Researcher: The target is urease accessory protein UreE from Acidobacteriota, possibly a single domain of it.

Target sequence: MLPVFKSLPIADRTWREPDLPPTCRAYTRDMITLGWEERLKVRGRRRSDGGVEFGTSLPRGTQLRGGDCLVIDALRLIITVRERPEPVFVLRPLASQEWALLAYHIGNRHLPLMVADDGLVCPEVPGVELLLQQYGIAFVRETRPFTPATAPIDHQH

Starting minibinder: MPSFAEYARGMSLEVLDIALLALEAYMRREARRNGTTDSEDYKSGREAYREVLEARREKERRLAQ

Folding the sequences together gives this model.
């Protein structure tokens, strides 16, 4: 029985599905759909897709990924992270050196970048479209999940 | 316009690591597209990878001093 007081239940670590403790087998399942910026935050008040209020207090440097599980024993609840598809620019330069050079220009400006098998991917955040236009870089707009490379400048450390 | 080698020498270790990831993805894509690692596009990716890796090793040595 949870107390009547207004304490916020906290998830303080993540799990991958195969690693979940057997004691969680009977827990209720819920989801939380998060954009890439929300997945970088290690602390904060959250609301699940099912409407459950909870908090996170994850280890510094955590980046939530799709399929990560947040376990809240006090609520007997497992919340699975889903990555919200978001507006992105997809860059598909032809030459090998252009791939590295684009990573340089974007990374040097501390802008987020994902390296995917089909191209270099940047979210639609302020400054990215202008940069691409300034350098005459061809891009396609898509909607897809985005996870910046582990070296973006501002992890919550 | 600076050469690719000049750009690589100007990159931070963090950016050099991102560039290596990008070149690995490029090489995987070219191998898949062509069904071989003997294409000129794949070899171009491997050469660029070597240049970035050398720049990274040089910068790492410099920062260790």
């Amino acid at each position: 029985m949870l107390p009547v007081f207004k304490s916020l239940p906290i998830a303080d670590r993540t799990w991958r599905e195969p690693d979940l403790p057997p004691t969680c087998r009977a827990y209720t399942r819920d989801m939380i759909t998060l954009g890439w910026e929300e997945r970088l935050k290690v602390r904060g008040r959250r609301r699940s897709d099912g409407g459950v209020e909870f908090g996170t207090s994850l280890p510094r440097g955590t980046q939530l990924r799709g399929g990560d599980c947040l376990v809240i024993d006090a609520l007997r609840l497992i919340i699975t992270v889903r990555e919200r598809p978001e507006p992105v620019f997809v860059l598909r330069p032809l030459a090998s050196q252009e791939w590295a050079l684009l990573a340089y220009h974007i990374g040097n400006r501390h802008l987020p970048l994902m390296v995917a098998d089909d191209g270099l991917v940047c979210p639609e955040v302020p400054g990215v479209e202008l940069l691409l236009q300034q350098y005459g870089i061809a891009f396609v707009r898509e909607t897809r999940p985005f996870t910046p490379a582990t070296a973006p400048i501002d992890h919550q450390h | 316009m600076p050469s690719f080698a000049e750009y690589a020498r100007g990159m931070s270790l963090e950016v050099l690591d991102i560039a290596l990831l990008a070149l690995e993805a490029y090489m995987r894509r070219e191998a898949r597209r062509n069904g071989t690692t003997d294409s000129e596009d794949y070899k171009s990716g491997r050469e660029a990878y070597r240049e970035v890796l050398e720049a990274r090793r040089e910068k790492e040595r410099r920062l260790a001093q």

Modeller: All the structures and binding effects here are computed predictions, not laboratory measurements.

Researcher: Are the binder edits Gly10 to Val and Arg29 to His, made together, bad news for binding?

Modeller: Yes, the prediction is worse. In the parent, Gly10 in the first helix grazes the target's Tyr104, and Arg29 in the second lies against the target's Trp99. The variant has no reliable bound structure, and either edit could be responsible.

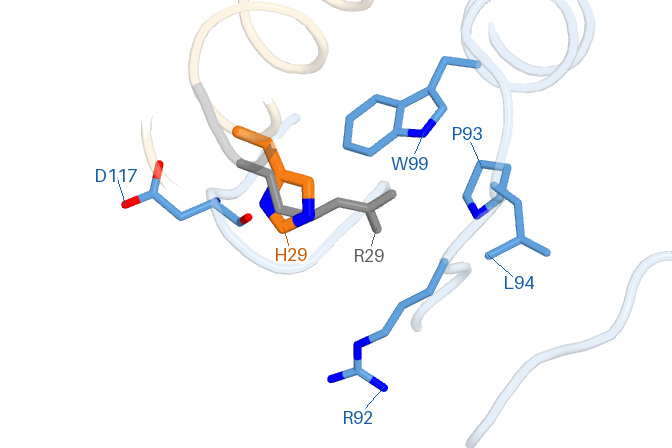
Arg29 to His near the target's Arg92, Trp99 and Asp117, with the old side chain gray, the new one orange and target residues blue. Throughout, dashed lines are the polar contacts of just the one model drawn; the text follows the consensus of the predictions, so the two can differ.

Researcher: I need a binder at least as good as the parent. Does Leu23 to Arg clear that bar?

Modeller: No, it is predicted to fall far short. Leu23, in the binder's second helix, rests on Ser96 and Ala100 of a target helix. Arginine's placement is uncertain, but these small residues probably offer little room for a long side chain and nothing to balance its charge.

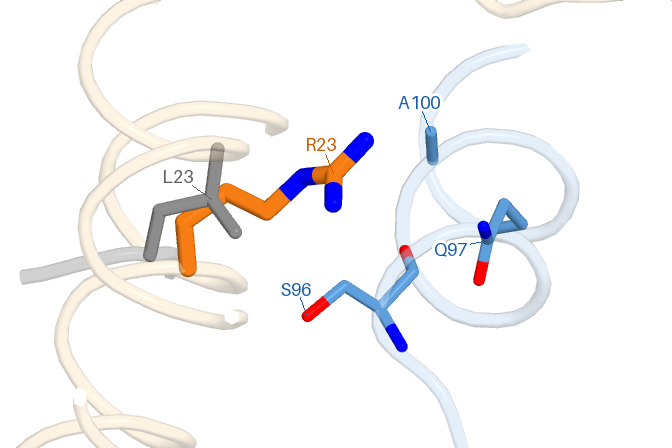
Leu23 to Arg beside the target's Ser96, Gln97 and Ala100.

Researcher: Would Val15 to Glu with Arg29 to Glu hurt how the binder sticks?

Modeller: Yes, it's predicted to hurt badly, leaving no dependable docking. Val15, in the second helix, covers the target's Tyr104 and Gly107, where a carboxylate would plausibly be costly to bury. Arg29's contact with the target's Trp99 is also at stake, so the blame can't be divided.

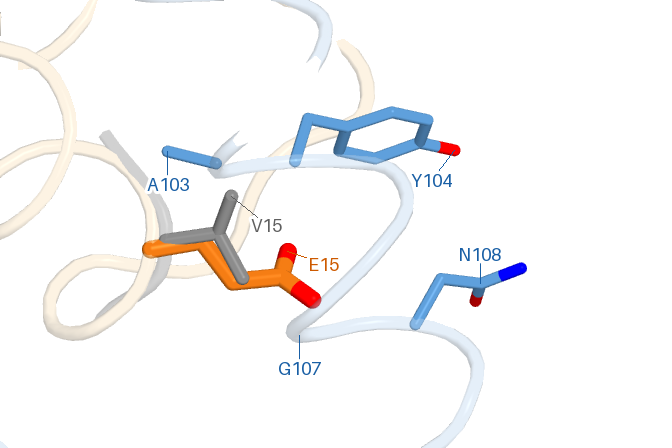
Val15 to Glu beside the target's Tyr104, Gly107 and Asn108.

Researcher: Would Tyr26 to Met make the binder better?

Modeller: Probably not; it looks worse in the prediction. The ring of Tyr26, in the second helix, spans the target's Ala95, Ser96 and Trp99. The new complex is too uncertain to read, but flexible methionine may be a poor substitute for a broad, flat surface.

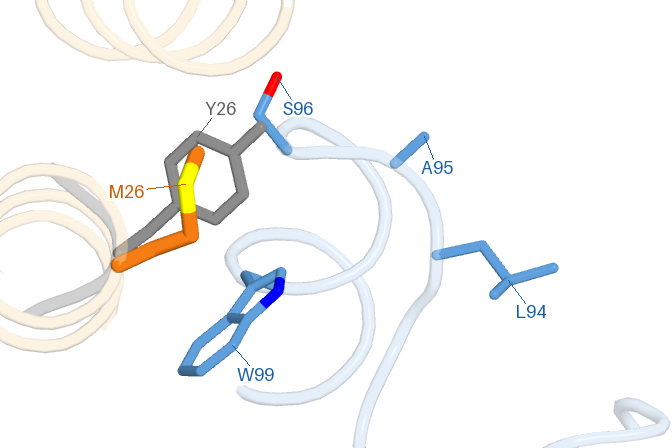
Tyr26 to Met near the target's Ala95, Ser96 and Trp99.

Researcher: Does Leu23 to Gln with Tyr26 to Lys weaken or strengthen the grip?

Modeller: It weakens the predicted grip greatly, and no clear binding arrangement emerges. Both original side chains meet the target around Ser96. Polar and charged replacements probably strip away the hydrophobic cover there, though their separate effects are unknown.

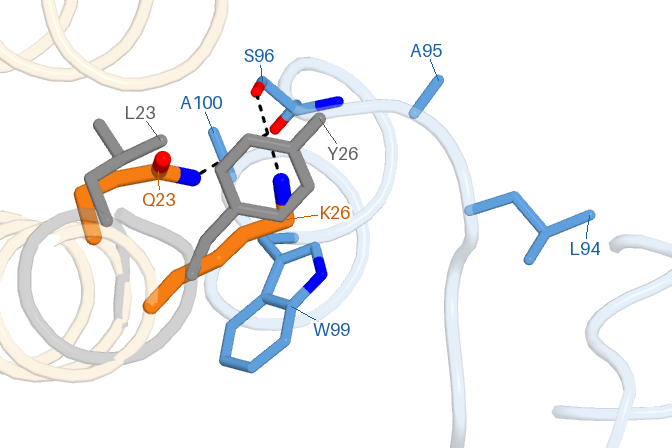
Leu23 to Gln and Tyr26 to Lys near the target's Ser96, Trp99 and Ala100.

Researcher: True or false: Tyr7 to Lys with Gly45 to Gln would cost some binding.

Modeller: True, much of the predicted binding is lost. Tyr7, in the first helix, leans on the target's Leu101 and Tyr104, while Gly45, in the third, just brushes the target's Ser96. A charge on a hydrophobic patch or added bulk at the glycine could explain it, but the variant can't be positioned reliably.

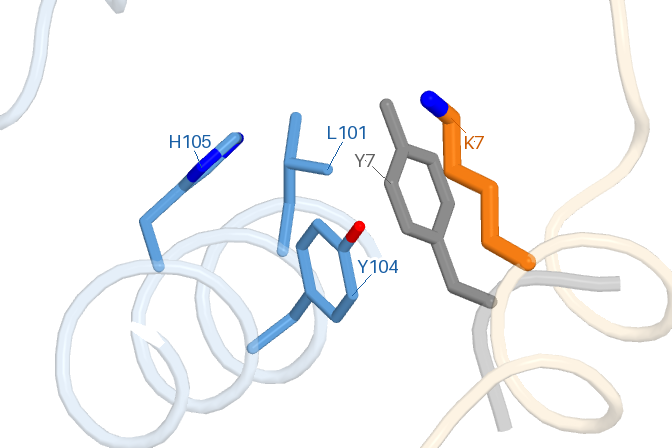
Tyr7 to Lys beside the target's Leu101, Tyr104 and His105.

Researcher: Is Val15 to Ile bad news for binding?

Modeller: No, the prediction is good news, and this becomes the parent. Isoleucine keeps valine's contacts with the target's Tyr104 and Gly107 and also reaches Asn108. Its extra carbon probably fills space along that helix, although the binder's Ala22 loses touch with the target's Val115.

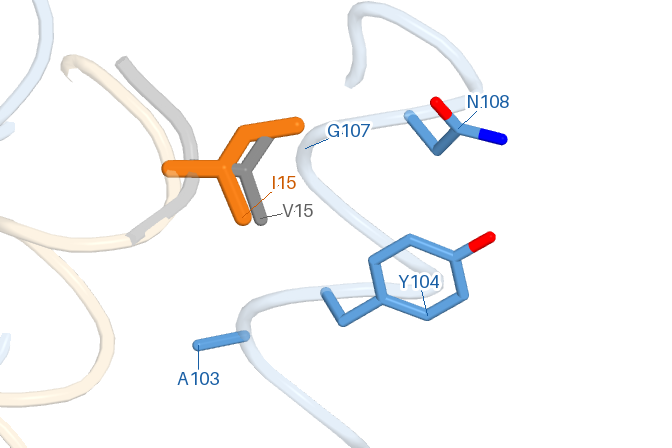
Val15 to Ile against the target's Tyr104, Gly107 and Asn108.

Researcher: Does Ala19 to Gly at least match this parent?

Modeller: No, it falls far short in the prediction. The methyl of Ala19, in the second helix, sits against the target's Ala100, whereas glycine makes no lasting contact. Removing it probably leaves a gap, and glycine may also loosen the binder's helix.

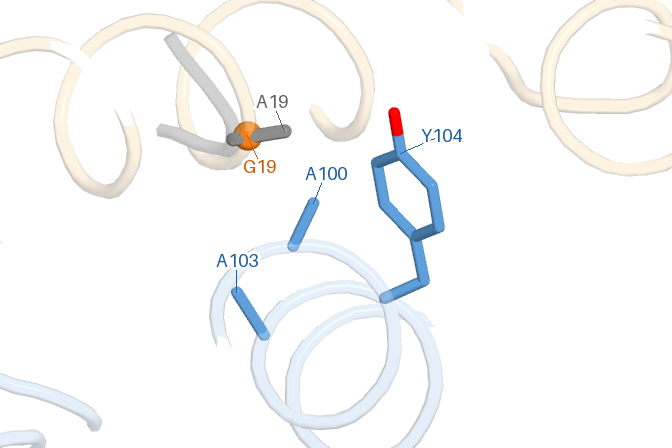
Ala19 to Gly opposite the target's Ala100, Ala103 and Tyr104.

Researcher: Would Ala19 to Ser with Ala22 to Tyr hurt binding?

Modeller: Yes, severely, by the prediction. These second-helix alanines touch the target's Ala100 and Trp99, respectively. Serine adds a hydroxyl to a nonpolar contact and tyrosine needs far more room. Either could disturb the fit, but there is no trustworthy complex to show how.

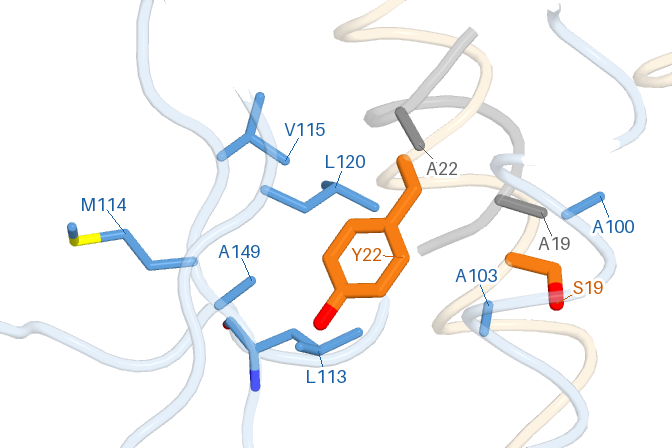
Ala19 to Ser and Ala22 to Tyr near the target's Ala100, Ala103 and Val115.

Researcher: Would Tyr7 to Ala with Ile18 to Val make the binder better?

Modeller: Probably not; the computed result is worse. Ala7 only skims the target's Leu101 and gives up Tyr104. In the second helix, Val18 settles against the target's Ala103, Ala149 and Thr150, where isoleucine's contacts are faint. The loss at position 7 may outweigh that, though the pair doesn't prove it.

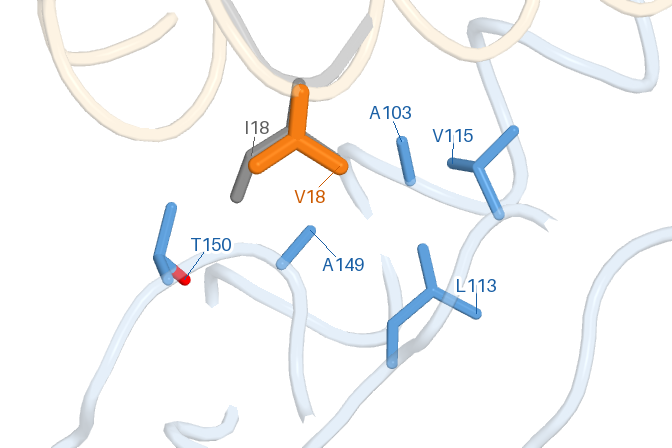
Ile18 to Val near the target's Ala103, Ala149 and Thr150.

Researcher: Does Glu14 to Asp weaken or strengthen the grip?

Modeller: It weakens the modelled grip. Glu14, early in the second helix, hydrogen-bonds to the target's His155, while aspartate rests against the target's Ala151 instead. With the same charge but one carbon fewer, it probably lacks the reach.

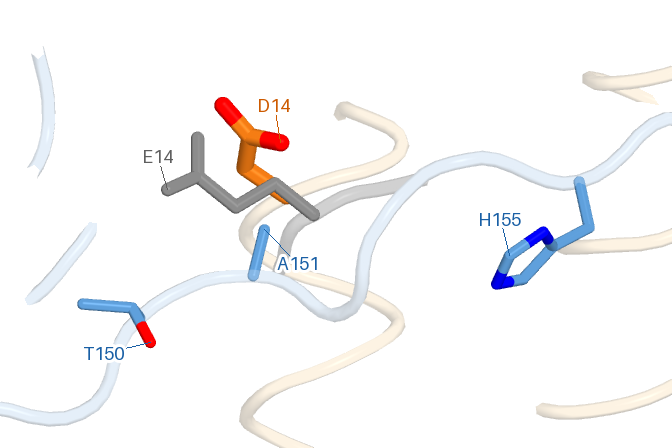
Glu14 to Asp near the target's Thr150, Ala151 and His155.

Researcher: True or false: Tyr7 to Met would cost some binding.

Modeller: True, predicted binding drops. Methionine meets the target's Leu101 and Tyr104 just as tyrosine does, so the contacts don't explain it. Holding such a flexible side chain still may carry a cost.

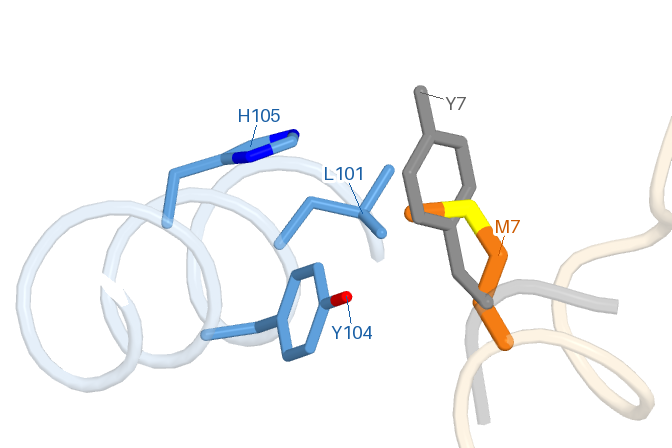
Tyr7 to Met beside the target's Leu101, Tyr104 and His105.

Researcher: Is Phe4 to Leu with Tyr26 to His bad news?

Modeller: Yes, it is predicted to bind less well. In the first helix, Leu4 keeps phenylalanine's contacts with the target's Gln97 and Ala100 but misses Leu101. His26 hydrogen-bonds to the target's Ser96 and Trp99 but leaves Ala95. The binder also loses Arg28's salt bridge to the target's Asp117 and Ser44's hydrogen bonds to Ser96. The new bonds apparently don't repay those losses.

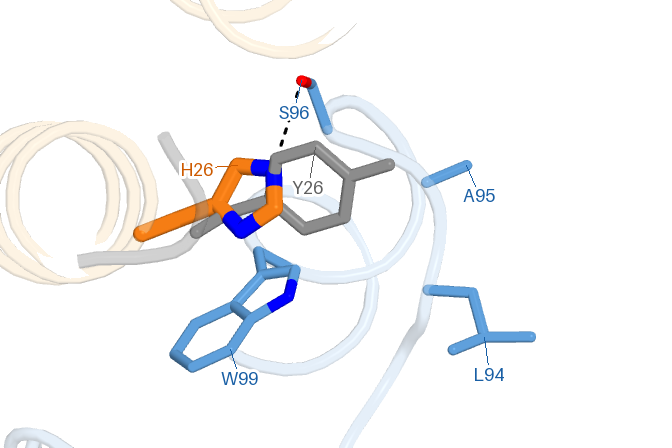
Tyr26 to His near the target's Ala95, Ser96 and Trp99.

Researcher: Does Arg28 to His clear the bar set by the parent?

Modeller: No, it's predicted to miss by a wide margin, with no convincing bound position. Arg28, in the second helix, pairs with Asp117 on a target loop. Histidine is shorter and mostly neutral, so it probably can't maintain that salt bridge.

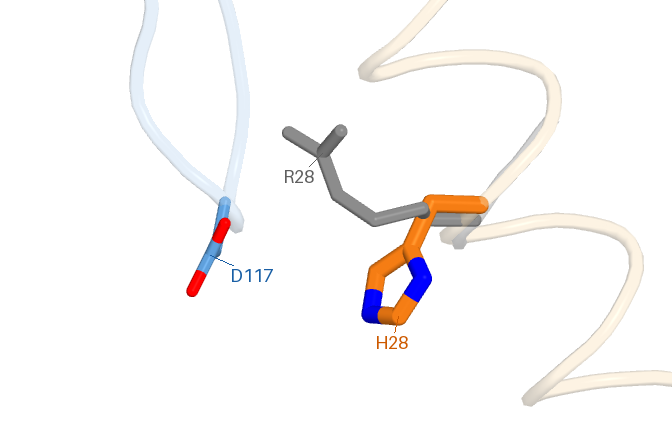
Arg28 to His near the target's Asp117.

Researcher: Would Ile18 to Leu with Tyr26 to Phe hurt binding?

Modeller: No, the prediction says it should help, and both edits join the parent. Leu18 turns isoleucine's glancing contacts with the target's Ala103 and Leu113 into firm ones, perhaps because it branches farther from the backbone. Phe26 still covers the target's Ala95, Ser96 and Trp99, suggesting the hydroxyl is dispensable. Neither edit can take the credit alone.

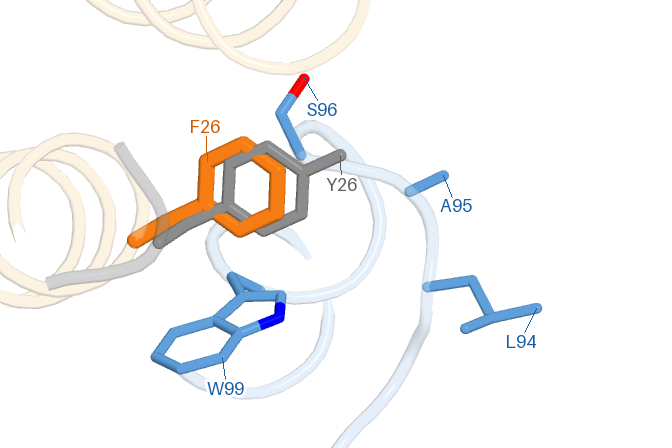
Tyr26 to Phe against the target's Ala95, Ser96 and Trp99.

Researcher: Would Phe4 to Tyr with Met11 to Ile make the binder better?

Modeller: Probably not; it looks far worse in the prediction. Tyr4 loses the target's Leu101 and only grazes Gln97 and Ala100. Ile11, in the loop after the first helix, keeps methionine's contact with the target's Tyr104, and the binder's Ile15 picks up Asn108. The added hydroxyl may fit badly, but position 11 could contribute too.

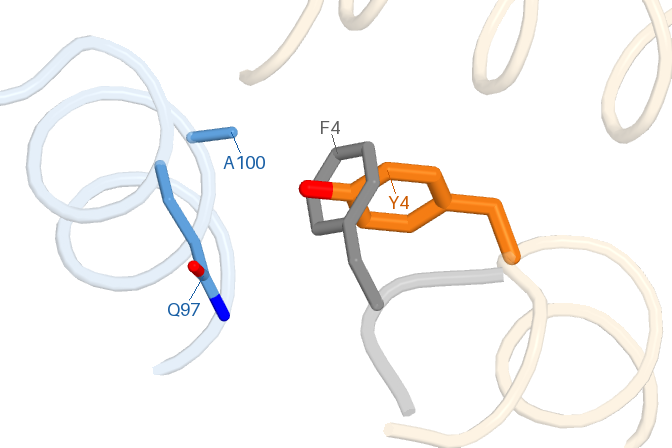
Phe4 to Tyr near the target's Gln97 and Ala100, with the old binder laid onto the new pose.

Researcher: Does Tyr7 to Ile weaken or strengthen the grip?

Modeller: It strengthens the predicted grip greatly, and the edit is kept. Isoleucine touches the same target residues as tyrosine, Leu101 and Tyr104, so contacts alone don't account for the gain. Since methionine fares worse, hydrophobicity isn't enough; a compact, branched shape may fit more snugly.

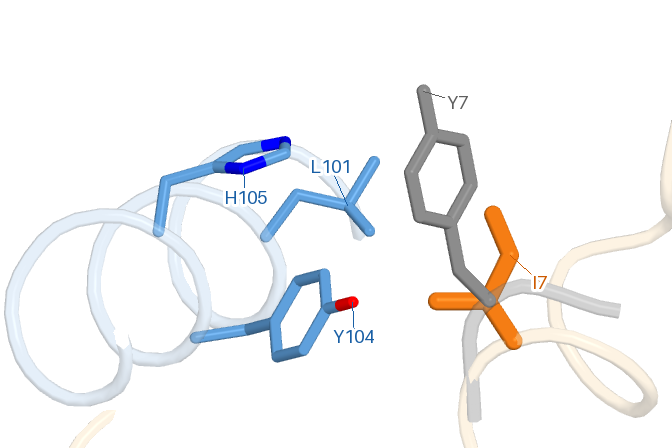
Tyr7 to Ile against the target's Leu101, Tyr104 and His105.

Researcher: Which design is best overall?

Modeller: This one, combining Tyr7 to Ile, Val15 to Ile, Ile18 to Leu and Tyr26 to Phe. It is predicted to be far better than the start, and its interface is modelled with confidence.

Final sequence: MPSFAEIARGMSLEILDLALLALEAFMRREARRNGTTDSEDYKSGREAYREVLEARREKERRLAQ

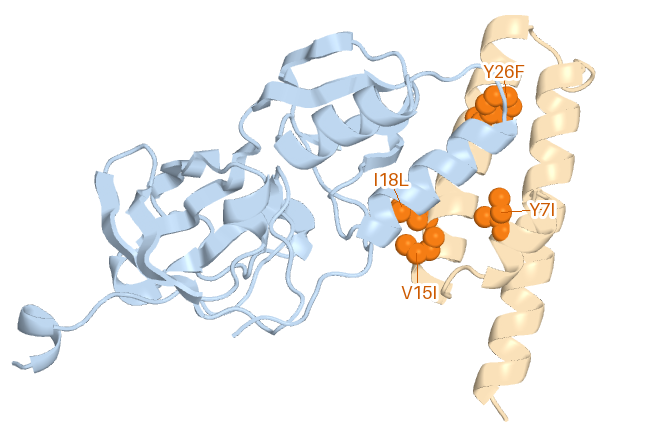
The whole final complex, with the target pale blue, the binder pale orange and side chains that differ from the start as orange spheres.

Researcher: What does this target want from a binder?

Modeller: The predictions favor close hydrophobic cover along the target helix from Ser96 to Asn108. Isoleucine suits binder positions 7 and 15, on the target's Tyr104, with Met11 alongside. Phe4 reaches the target's Leu101, Leu18 meets Ala103 and Leu113, and Phe26 provides a flat, nonpolar ring against Trp99. Opposite the target's Ala100 and Trp99, the predictions favor keeping the small Ala19 and Ala22, along with Leu23.

Around that core, they favor retaining the binder's Arg28 for its salt bridge to Asp117, Ser44 for hydrogen bonds to Ser96, and glutamate over aspartate at position 14, although its target partner varies between designs.

They argue against arginine at binder position 23, glycine at 19, histidine at 28 and methionine at 7 or 26. Charges elsewhere on the hydrophobic face, added bulk at 22 and replacements for Phe4 or Arg29 also look unfavorable, though that evidence comes only from paired edits.